Researcher: The target is 16S rRNA (Cytosine(1402)-N(4))-methyltransferase: MKSFTKEALSTLKKSGTVTPSSKYLIRKITEDLSIEKNQVIIEFGPGNGCITENILHKMHGSTRLISFELNQTFLSYCKNKFQQYPNFSIHNQSAVYFDQVLKELSVPKVDYIISSLPLSIISKTELNILFNKIPNYLKNEGAFIQYQYSLGKYNFLKKVFNSVEIGFTFRNIPPAFIYKCS

The starting binder is: NSEDDAMALVRLLFPLFPLQVRLVASLDDDPDDSPANVDYDFSYEVDKDPDTGEYTVIFYAKTTRRQ

Co-folded model of the target and the binder:
Amino acid sequence: MKSFTKEALSTLKKSGTVTPSSKYLIRKITEDLSIEKNQVIIEFGPGNGCITENILHKMHGSTRLISFELNQTFLSYCKNKFQQYPNFSIHNQSAVYFDQVLKELSVPKVDYIISSLPLSIISKTELNILFNKIPNYLKNEGAFIQYQYSLGKYNFLKKVFNSVEIGFTFRNIPPAFIYKCS
Amino acid sequence: NSEDDAMALVRLLFPLFPLQVRLVASLDDDPDDSPANVDYDFSYEVDKDPDTGEYTVIFYAKTTRRQ
């Protein structure tokens, strides 16, 4: 069980400080989204909501953002911070069961899935369950976008998706990788 | 953090980037994950942050499955 103090310190660092590299990365992630009216966007692991906030600022009133977060500290923080957005919802549910939530909301397909999940430490069983579902819920022109600080699971993602693009920047501290899969 | 510095970085490192990507792909540690039959496309971007004026280099590796 992770220490609450450790989680709180991580939250404070992210919410209290934005570096030029972090601002740049957030911009690049959201620029790759052609956010339009009536689209549905899923977010796995919003954390302190930096990417979440950027998406919400670019959304139209008819665009929906549906987020999944297991960490109670991040869940409570994001619920409070974004309560003014009626087209945002955040669910205390594992990403593995995202399809159950979509069925409850009558959402058969989505335009984008944006993930900050630590793919390298998720069990192989859960990883396979999750990624057997994701391609079926993406629209043909949609994309799965993974943000992480390692190149883990590159061959796995190439197995799951027809196209995988890695963006790598030398100016991030720490370095970050963006996978765009479709 | 000038455009000239960014282009110098590209000239130095981009020729090596395809080898690094292929090395990472060859070192996959999950025996159930096999490389698909894929084509590689390598490119780069030099991007200027409109707010700070800072230049950032991004290298791209795109794979698509062969049909």
């Amino acid at each position: 069980m992770k220490s609450f103090t450790k989680e709180a310190l991580s939250t404070l660092k992210k919410s209290g400080t934005v570096t030029p590299s972090s601002k740049y990365l957030i911009r690049k992630i959201t620029e790759d989204l052609s956010i339009e009216k009536n689209q549905v966007i899923i977010e796995f692991g919003p954390g302190n909501g930096c990417i979440t906030e950027n998406i919400l600022h670019k959304m139209h009133g008819s665009t929906r953002l549906i987020s999944f977060e297991l960490n109670q500290t991040f869940l409570s923080y994001c619920k409070n911070k974004f309560q003014q957005y009626p087209n945002f919802s955040i669910h205390n549910q594992s990403a593995v069961y995202f399809d159950q939530v979509l069925k409850e909301l009558s959402v058969p397909k989505v335009d984008y899935i944006i993930s900050s999940l630590p793919l390298s430490i998720i069990s192989k069983t859960e990883l396979n369950i999750l990624f057997n579902k994701i391609p079926n819920y993406l629209k043909n022109e949609g994309a799965f976008i993974q943000y992480q600080y390692s190149l883990g699971k590159y061959n796995f993602l190439k197995k799951v998706f027809n196209s995988v693009e890695i963006g790598f920047t030398f100016r991030n501290i720490p370095p970050a990788f963006i996978y765009k899969c479709s | 953090n000038s455009e000239d510095d960014a282009m110098a970085l590209v000239r130095l490192l981009f020729p090596l980037f395809p080898l690094q990507v292929r090395l990472v792909a060859s070192l996959d540690d999950d025996p159930d994950d096999s490389p698909a039959n894929v084509d590689y496309d390598f490119s780069y971007e030099v991007d200027k942050d409109p707010d700070t004026g800072e230049y950032t280099v991004i290298f791209y590796a795109k794979t698509t499955r062969r049909q």

Modeller: All structures and binding changes discussed here are computed predictions, not experimental observations.

Researcher: What does the first step, A25H+D32E, do?

Modeller: It is predicted to be severely damaging. Ala25, in the binder's helix, rests against target Tyr154 and makes a backbone hydrogen bond to target Asn155, while binder loop residue Asp32 only grazes the target. The variant has no reliable modelled placement. Histidine may be too large for the alanine's space, though the two substitutions are not tested separately.

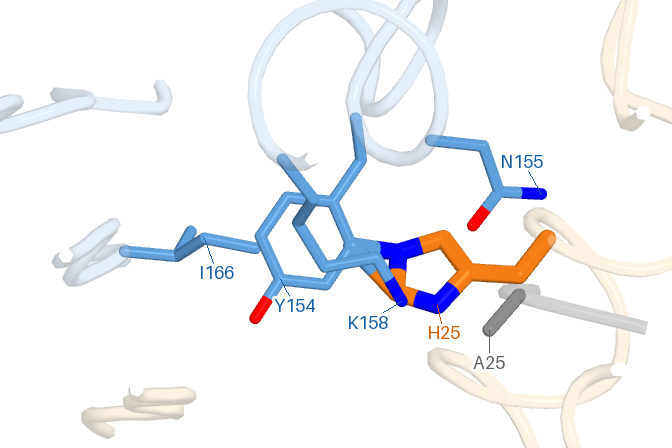
A25H, with the old side chain in gray, the new in orange, and target Tyr154, Asn155, Lys158 and Ile166 in blue. Each close-up shows one of several predicted models, with close polar atoms joined by dashes; a bond that most other predictions lack is treated as absent in the text.

Researcher: How about Y40N+A61Q?

Modeller: This pair is also predicted to be highly damaging. Tyr40, on the binder's first strand, hydrogen-bonds to target Lys158, and Ala61, on its second, pairs backbone to backbone with target Ile166. No dependable complex emerges afterwards. Glutamine might crowd the strand pairing, but either substitution could be responsible.

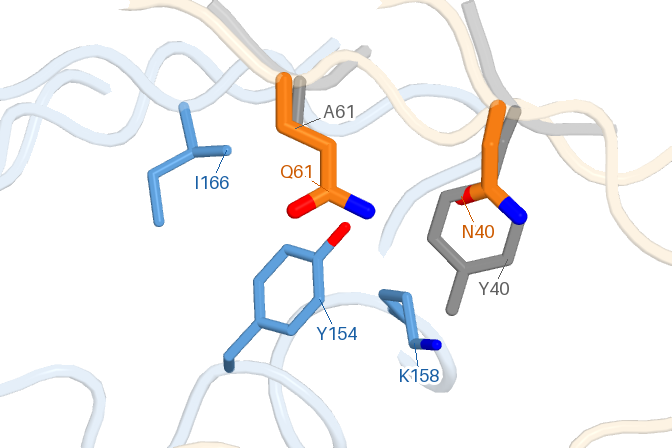
A61Q and Y40N near target Tyr154, Lys158 and Ile166.

Researcher: And K48W+I58D?

Modeller: It is predicted to be tolerated, ranking about level, so the start remains the best design so far. Binder position 48 makes no lasting contact with either side chain. Binder Ile58 lies against target Tyr24, Lys28 and Gly167, whereas aspartate there hydrogen-bonds to target Tyr24 and Thr169 and forms a salt bridge with Lys28. Polar bonds plausibly make up for the lost hydrophobic packing.

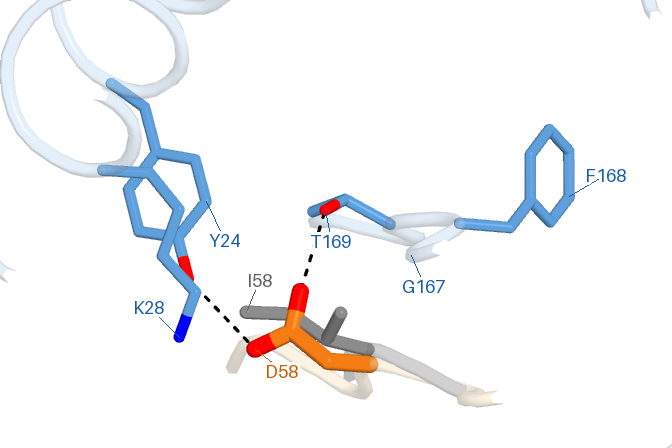
I58D among target Tyr24, Lys28, Gly167, Phe168 and Thr169.

Researcher: What happens with D47I?

Modeller: The prediction is that it is damaging. Asp47, on the binder's first strand, touches target Tyr24 and forms a salt bridge with target Arg27. Isoleucine cannot pair with that charge, which may explain the loss, although its own contacts are uncertain.

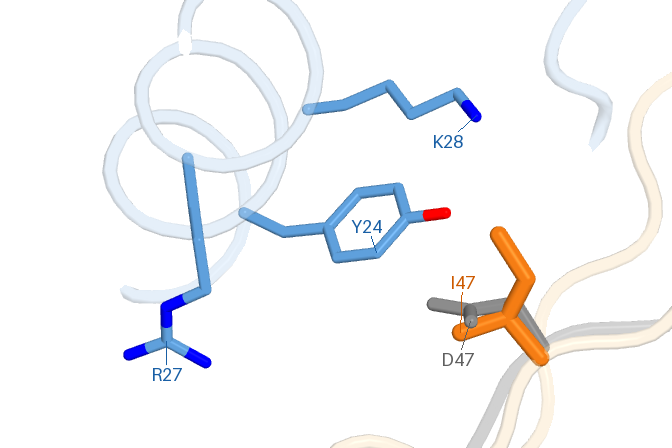
D47I beside target Tyr24, Arg27 and Lys28.

Researcher: What about V57P?

Modeller: That is predicted to be strongly advantageous, and it becomes the best design so far. Val57, on the binder's second strand, only brushes target residues 168 to 170, while proline settles against target Phe170. Binder Pro50 also gains contact with target Arg27, though binder Asp47 comes near the like charge of target Glu31. Proline's ring restricts the backbone, so it may hold this stretch in a shape that suits the target.

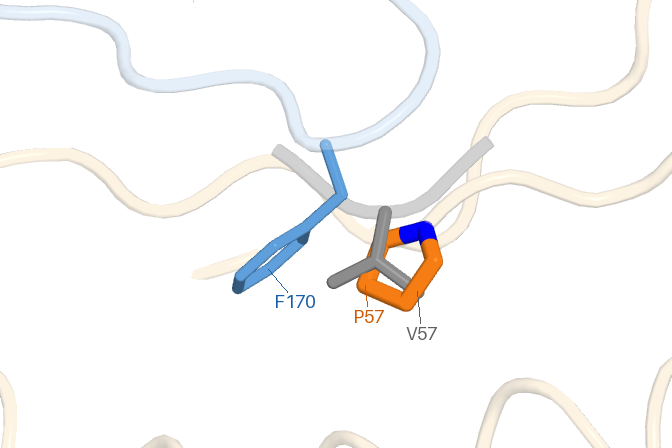
V57P next to target Phe170.

Researcher: From there, how does D33N+Y40F fare?

Modeller: The pair is predicted to be advantageous, and both are carried forward. In the binder's loop, Asp33 has a salt bridge with target Lys159; Asn33 instead hydrogen-bonds to the backbone of target Asn155 and lies along Lys158 and Lys159. Binder Asp28 takes over the bridge. At binder position 40, phenylalanine gives up the hydrogen bond to target Lys158 and just skims Tyr154. Other contacts shift too, and neither substitution can take the credit alone.

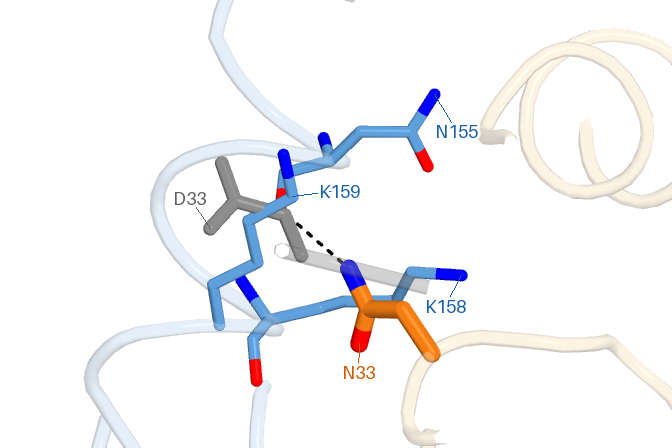
D33N by target Asn155, Lys158 and Lys159, with the old binder laid onto the new pose.

Researcher: What does N33V do at that same position?

Modeller: It is predicted to be damaging. Binder Val33 still touches target Lys158 and Lys159 and makes a backbone hydrogen bond to Lys158, but the bond to the target's Asn155 backbone is gone. This suggests that asparagine's amide supplies something packing does not replace.

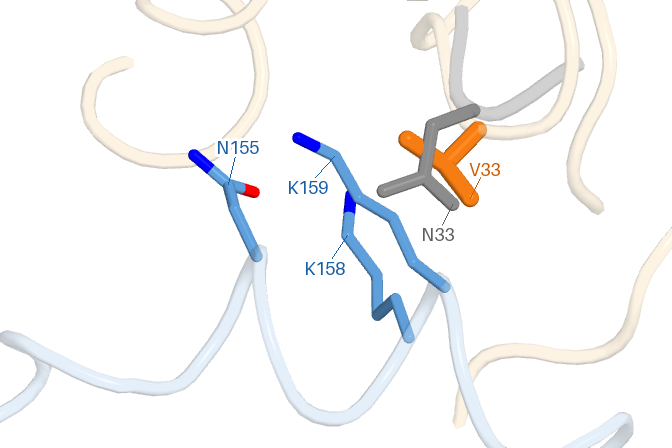
N33V with target Asn155, Lys158 and Lys159.

Researcher: And V24H?

Modeller: A heavily damaging effect is predicted. Yet in the binder's helix, histidine keeps valine's contacts with target Leu151 and Tyr154 and its backbone hydrogen bond to Asn155, so the local contacts do not explain the result. Losses elsewhere, including the salt bridge from binder Asp49 to target Arg171, hint that the larger ring shifts the binder.

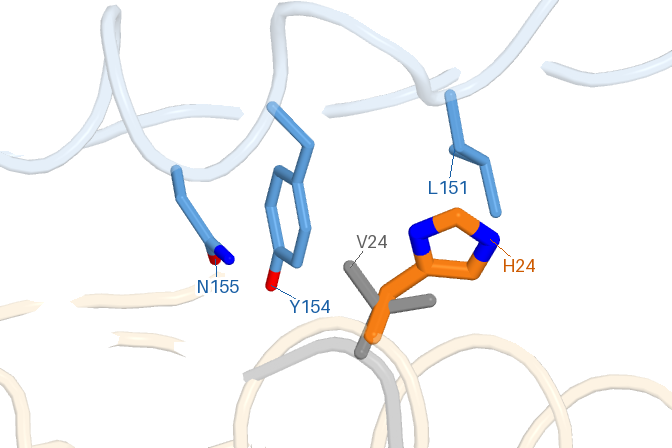
V24H alongside target Leu151, Tyr154 and Asn155.

Researcher: How does F17Y+E45D compare with the best design so far?

Modeller: It is predicted to be very damaging. Binder Tyr17 keeps phenylalanine's contact with target Phe168 and adds a hydrogen bond to the target's Ile166 backbone. Shortening binder Glu45 to aspartate removes its salt bridge with target Lys28, and binder Asn33 and Asp47 lose hydrogen bonds. The cost could come from the shorter reach, from accommodating the hydroxyl, or from both.

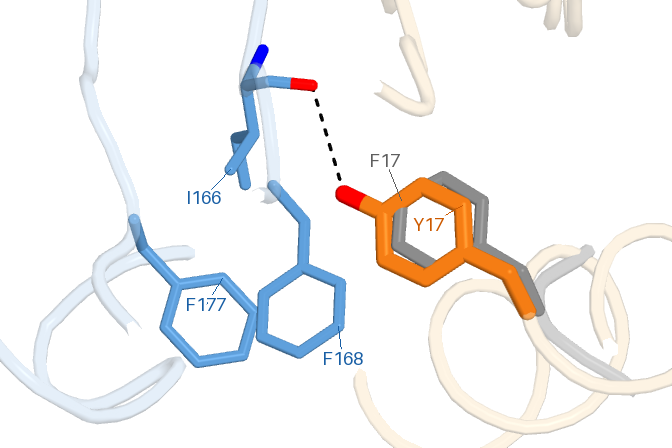
F17Y near target Ile166, Phe168 and Phe177.

Researcher: What comes of K62L?

Modeller: This step is predicted to be severely damaging. Lys62, on the binder's second strand, lies against target Glu165, and the leucine variant cannot be placed with confidence. A positive side chain probably suits that acidic neighbour better than a branched hydrophobic one, although no salt bridge is modelled there.

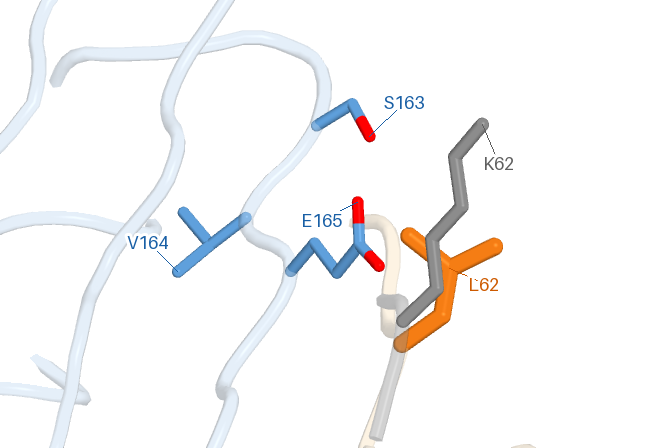
K62L opposite target Ser163, Val164 and Glu165.

Researcher: And N33K+F59G?

Modeller: Together they are predicted to be highly damaging, leaving no trustworthy bound structure. Binder Phe59 pairs its backbone with target Phe168 and nestles against both Phe168 and Phe170. Glycine removes the ring and may loosen the strand, while lysine at binder position 33 would bring positive charge near target Lys158 and Lys159. Either could hurt.

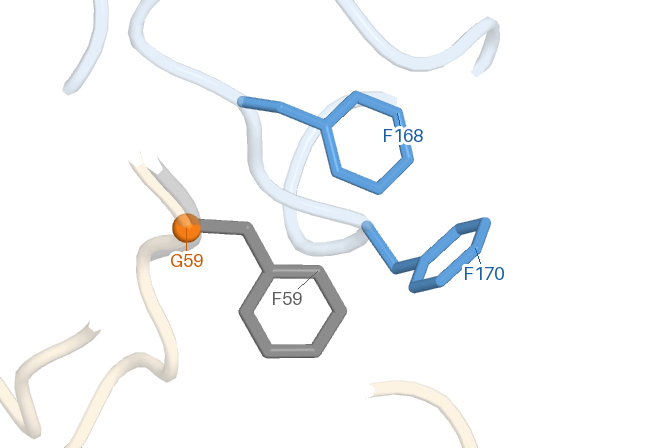
F59G with target Phe168 and Phe170.

Researcher: What is the effect of T52W+T63Q?

Modeller: It is strongly damaging in the predictions. Binder loop residue Thr52 hydrogen-bonds to target Arg171. Binder Thr63 hydrogen-bonds to target Tyr154, touches Lys158 and pairs with the backbone of Val164. The new contacts are uncertain, but larger side chains may not fit where these short hydroxyl-bearing ones do.

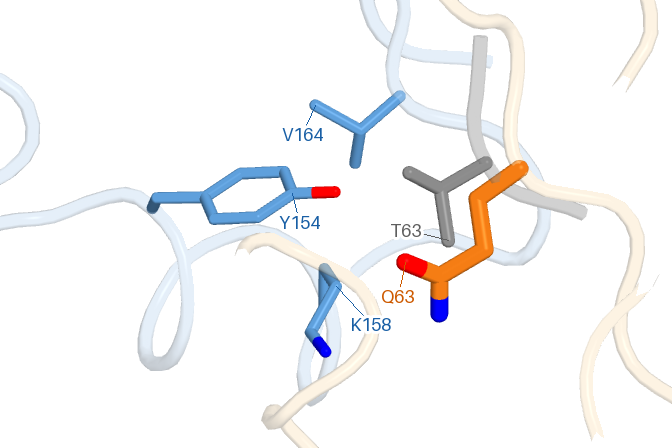
T63Q near target Tyr154, Lys158 and Val164, with the variant laid onto the earlier design's pose.

Researcher: How about A25Y?

Modeller: On its own, it is predicted to be severely damaging. Binder Ala25 now makes only light contact with target Tyr154, Asn155 and Lys158, and tyrosine yields no reliable complex. Together with the earlier histidine variant, this suggests a tight space: light contact need not mean room for a ring.

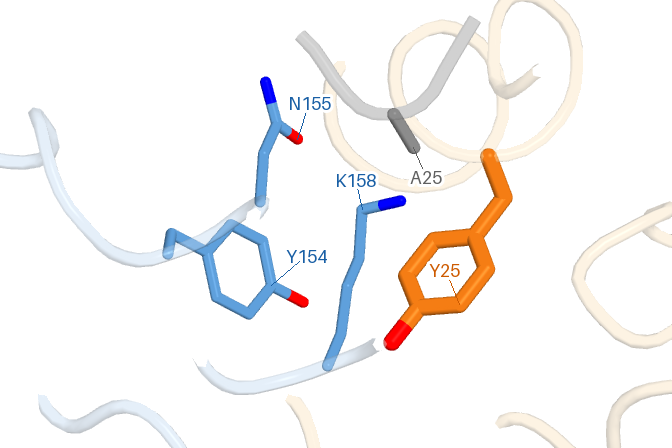
A25Y beside target Tyr154, Asn155 and Lys158.

Researcher: What does N33W+D49T give?

Modeller: The predicted result is very damaging. The binder gives up the amide that bonds to the target's Asn155 backbone and the carboxylate that pairs with target Arg171. Tryptophan's bulk might add to the cost, but the variant's placement is unsure and the two effects cannot be separated.

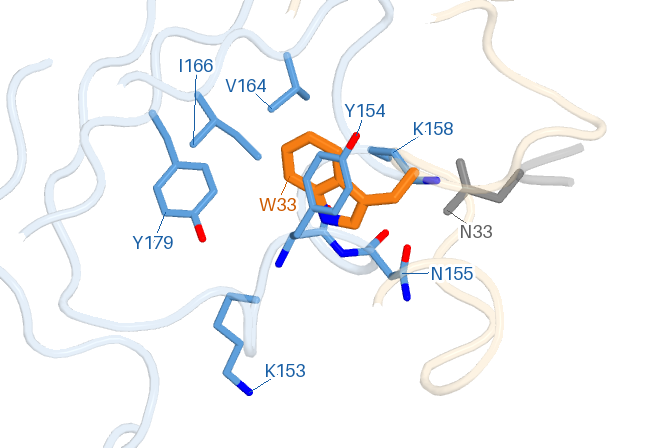
N33W near target Tyr154, Asn155, Lys158 and their neighbours, with the variant laid onto the earlier design's pose.

Researcher: And D28L+N33L?

Modeller: These are predicted to be heavily damaging. Binder Leu28 touches target Asn155 and Lys159, and binder Leu33 touches target Lys158 and Lys159. However, Asp28's salt bridge and Asn33's hydrogen bond disappear, along with some contacts elsewhere. This lysine-rich patch appears to prefer polar partners in the binder's loop.

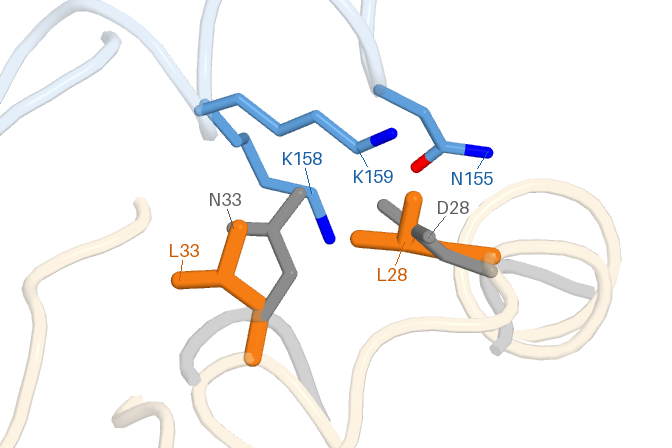
N33L and D28L by target Asn155, Lys158 and Lys159.

Researcher: What happens with V38Y?

Modeller: It is predicted to be advantageous and joins the best design so far. Val38, on the binder's first strand, has no persistent target contact. Tyrosine reaches target Lys158, lying against it and hydrogen-bonding to its backbone. Binder Asp30 also gains a salt bridge with target Lys159, while binder Pro57 loses its packing against target Phe170. The added reach probably accounts for the gain.

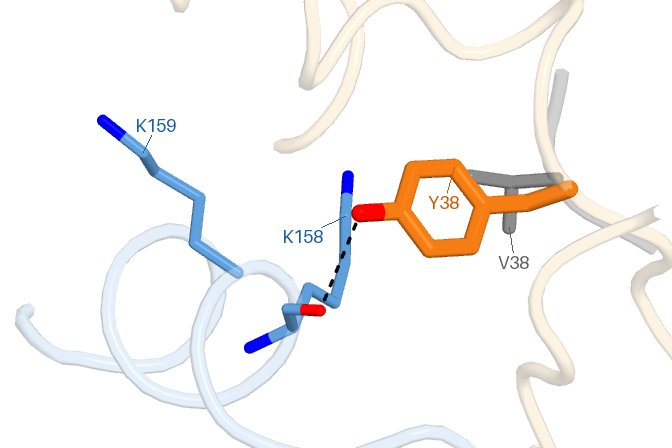
V38Y near target Lys158 and Lys159, with the old binder laid onto the new pose.

Researcher: How does F17V+D28M fare?

Modeller: The pair is predicted to be damaging and is not kept. Binder Val17 still meets target Phe168, though with a smaller side chain than phenylalanine, and binder Met28 loses aspartate's contact with target Asn155. Reduced packing or the loss of negative charge near the target's lysines could be the cause.

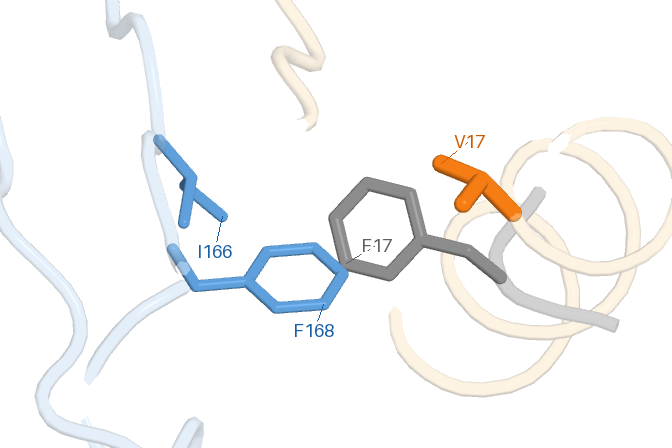
F17V next to target Ile166 and Phe168.

Researcher: Which design is best overall?

Modeller: The one carrying D33N+V38Y+Y40F+V57P, a combination predicted to be strongly advantageous over the start: NSEDDAMALVRLLFPLFPLQVRLVASLDDDPDNSPANYDFDFSYEVDKDPDTGEYTPIFYAKTTRRQ

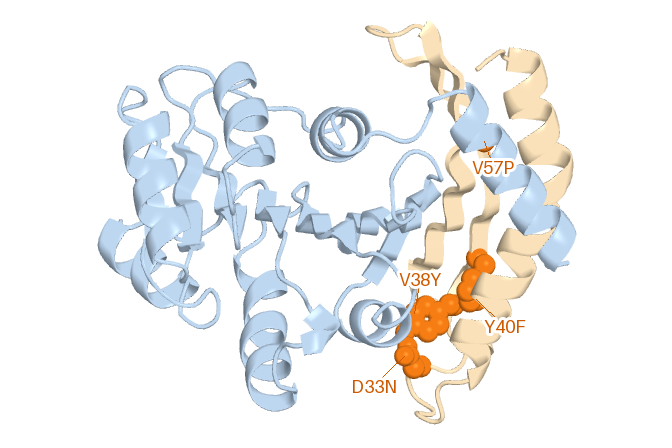
The final complex, with the target in pale blue, the binder in pale orange and side chains that differ from the start as orange spheres.

Researcher: What does this target want from a binder?

Modeller: The predictions favor a strand whose backbone pairs with the target's, running from binder Phe59 through Ala61 and Thr63 to Arg65, opposite target Phe168, Ile166, Val164 and Asn162. Along it, they favor proline at 57 and lysine at 62, facing target Glu165. Binder Leu13, Phe17 and Phe59 provide hydrophobic cover for target Phe168 and Phe170, while binder position 58 can take isoleucine or aspartate.

Near target Tyr154 and Asn155, the binder's helix does best with compact residues, Val24 and Ala25. Around target Lys158 and Lys159, the favored binder offers an amide at 33, a tyrosine at 38 and an acidic loop. Binder Glu45 and Asp47 supply negative charge for target Arg27 and Lys28, and polar residues such as binder Glu54 and Thr56 meet target Arg171.

The predictions disfavor rings at binder positions 24 and 25, and hydrophobic replacements for Asn33, Asp47 or Lys62. Stripping the ring from 59 or enlarging 61 or 63 also looks risky, though that evidence comes only from paired substitutions.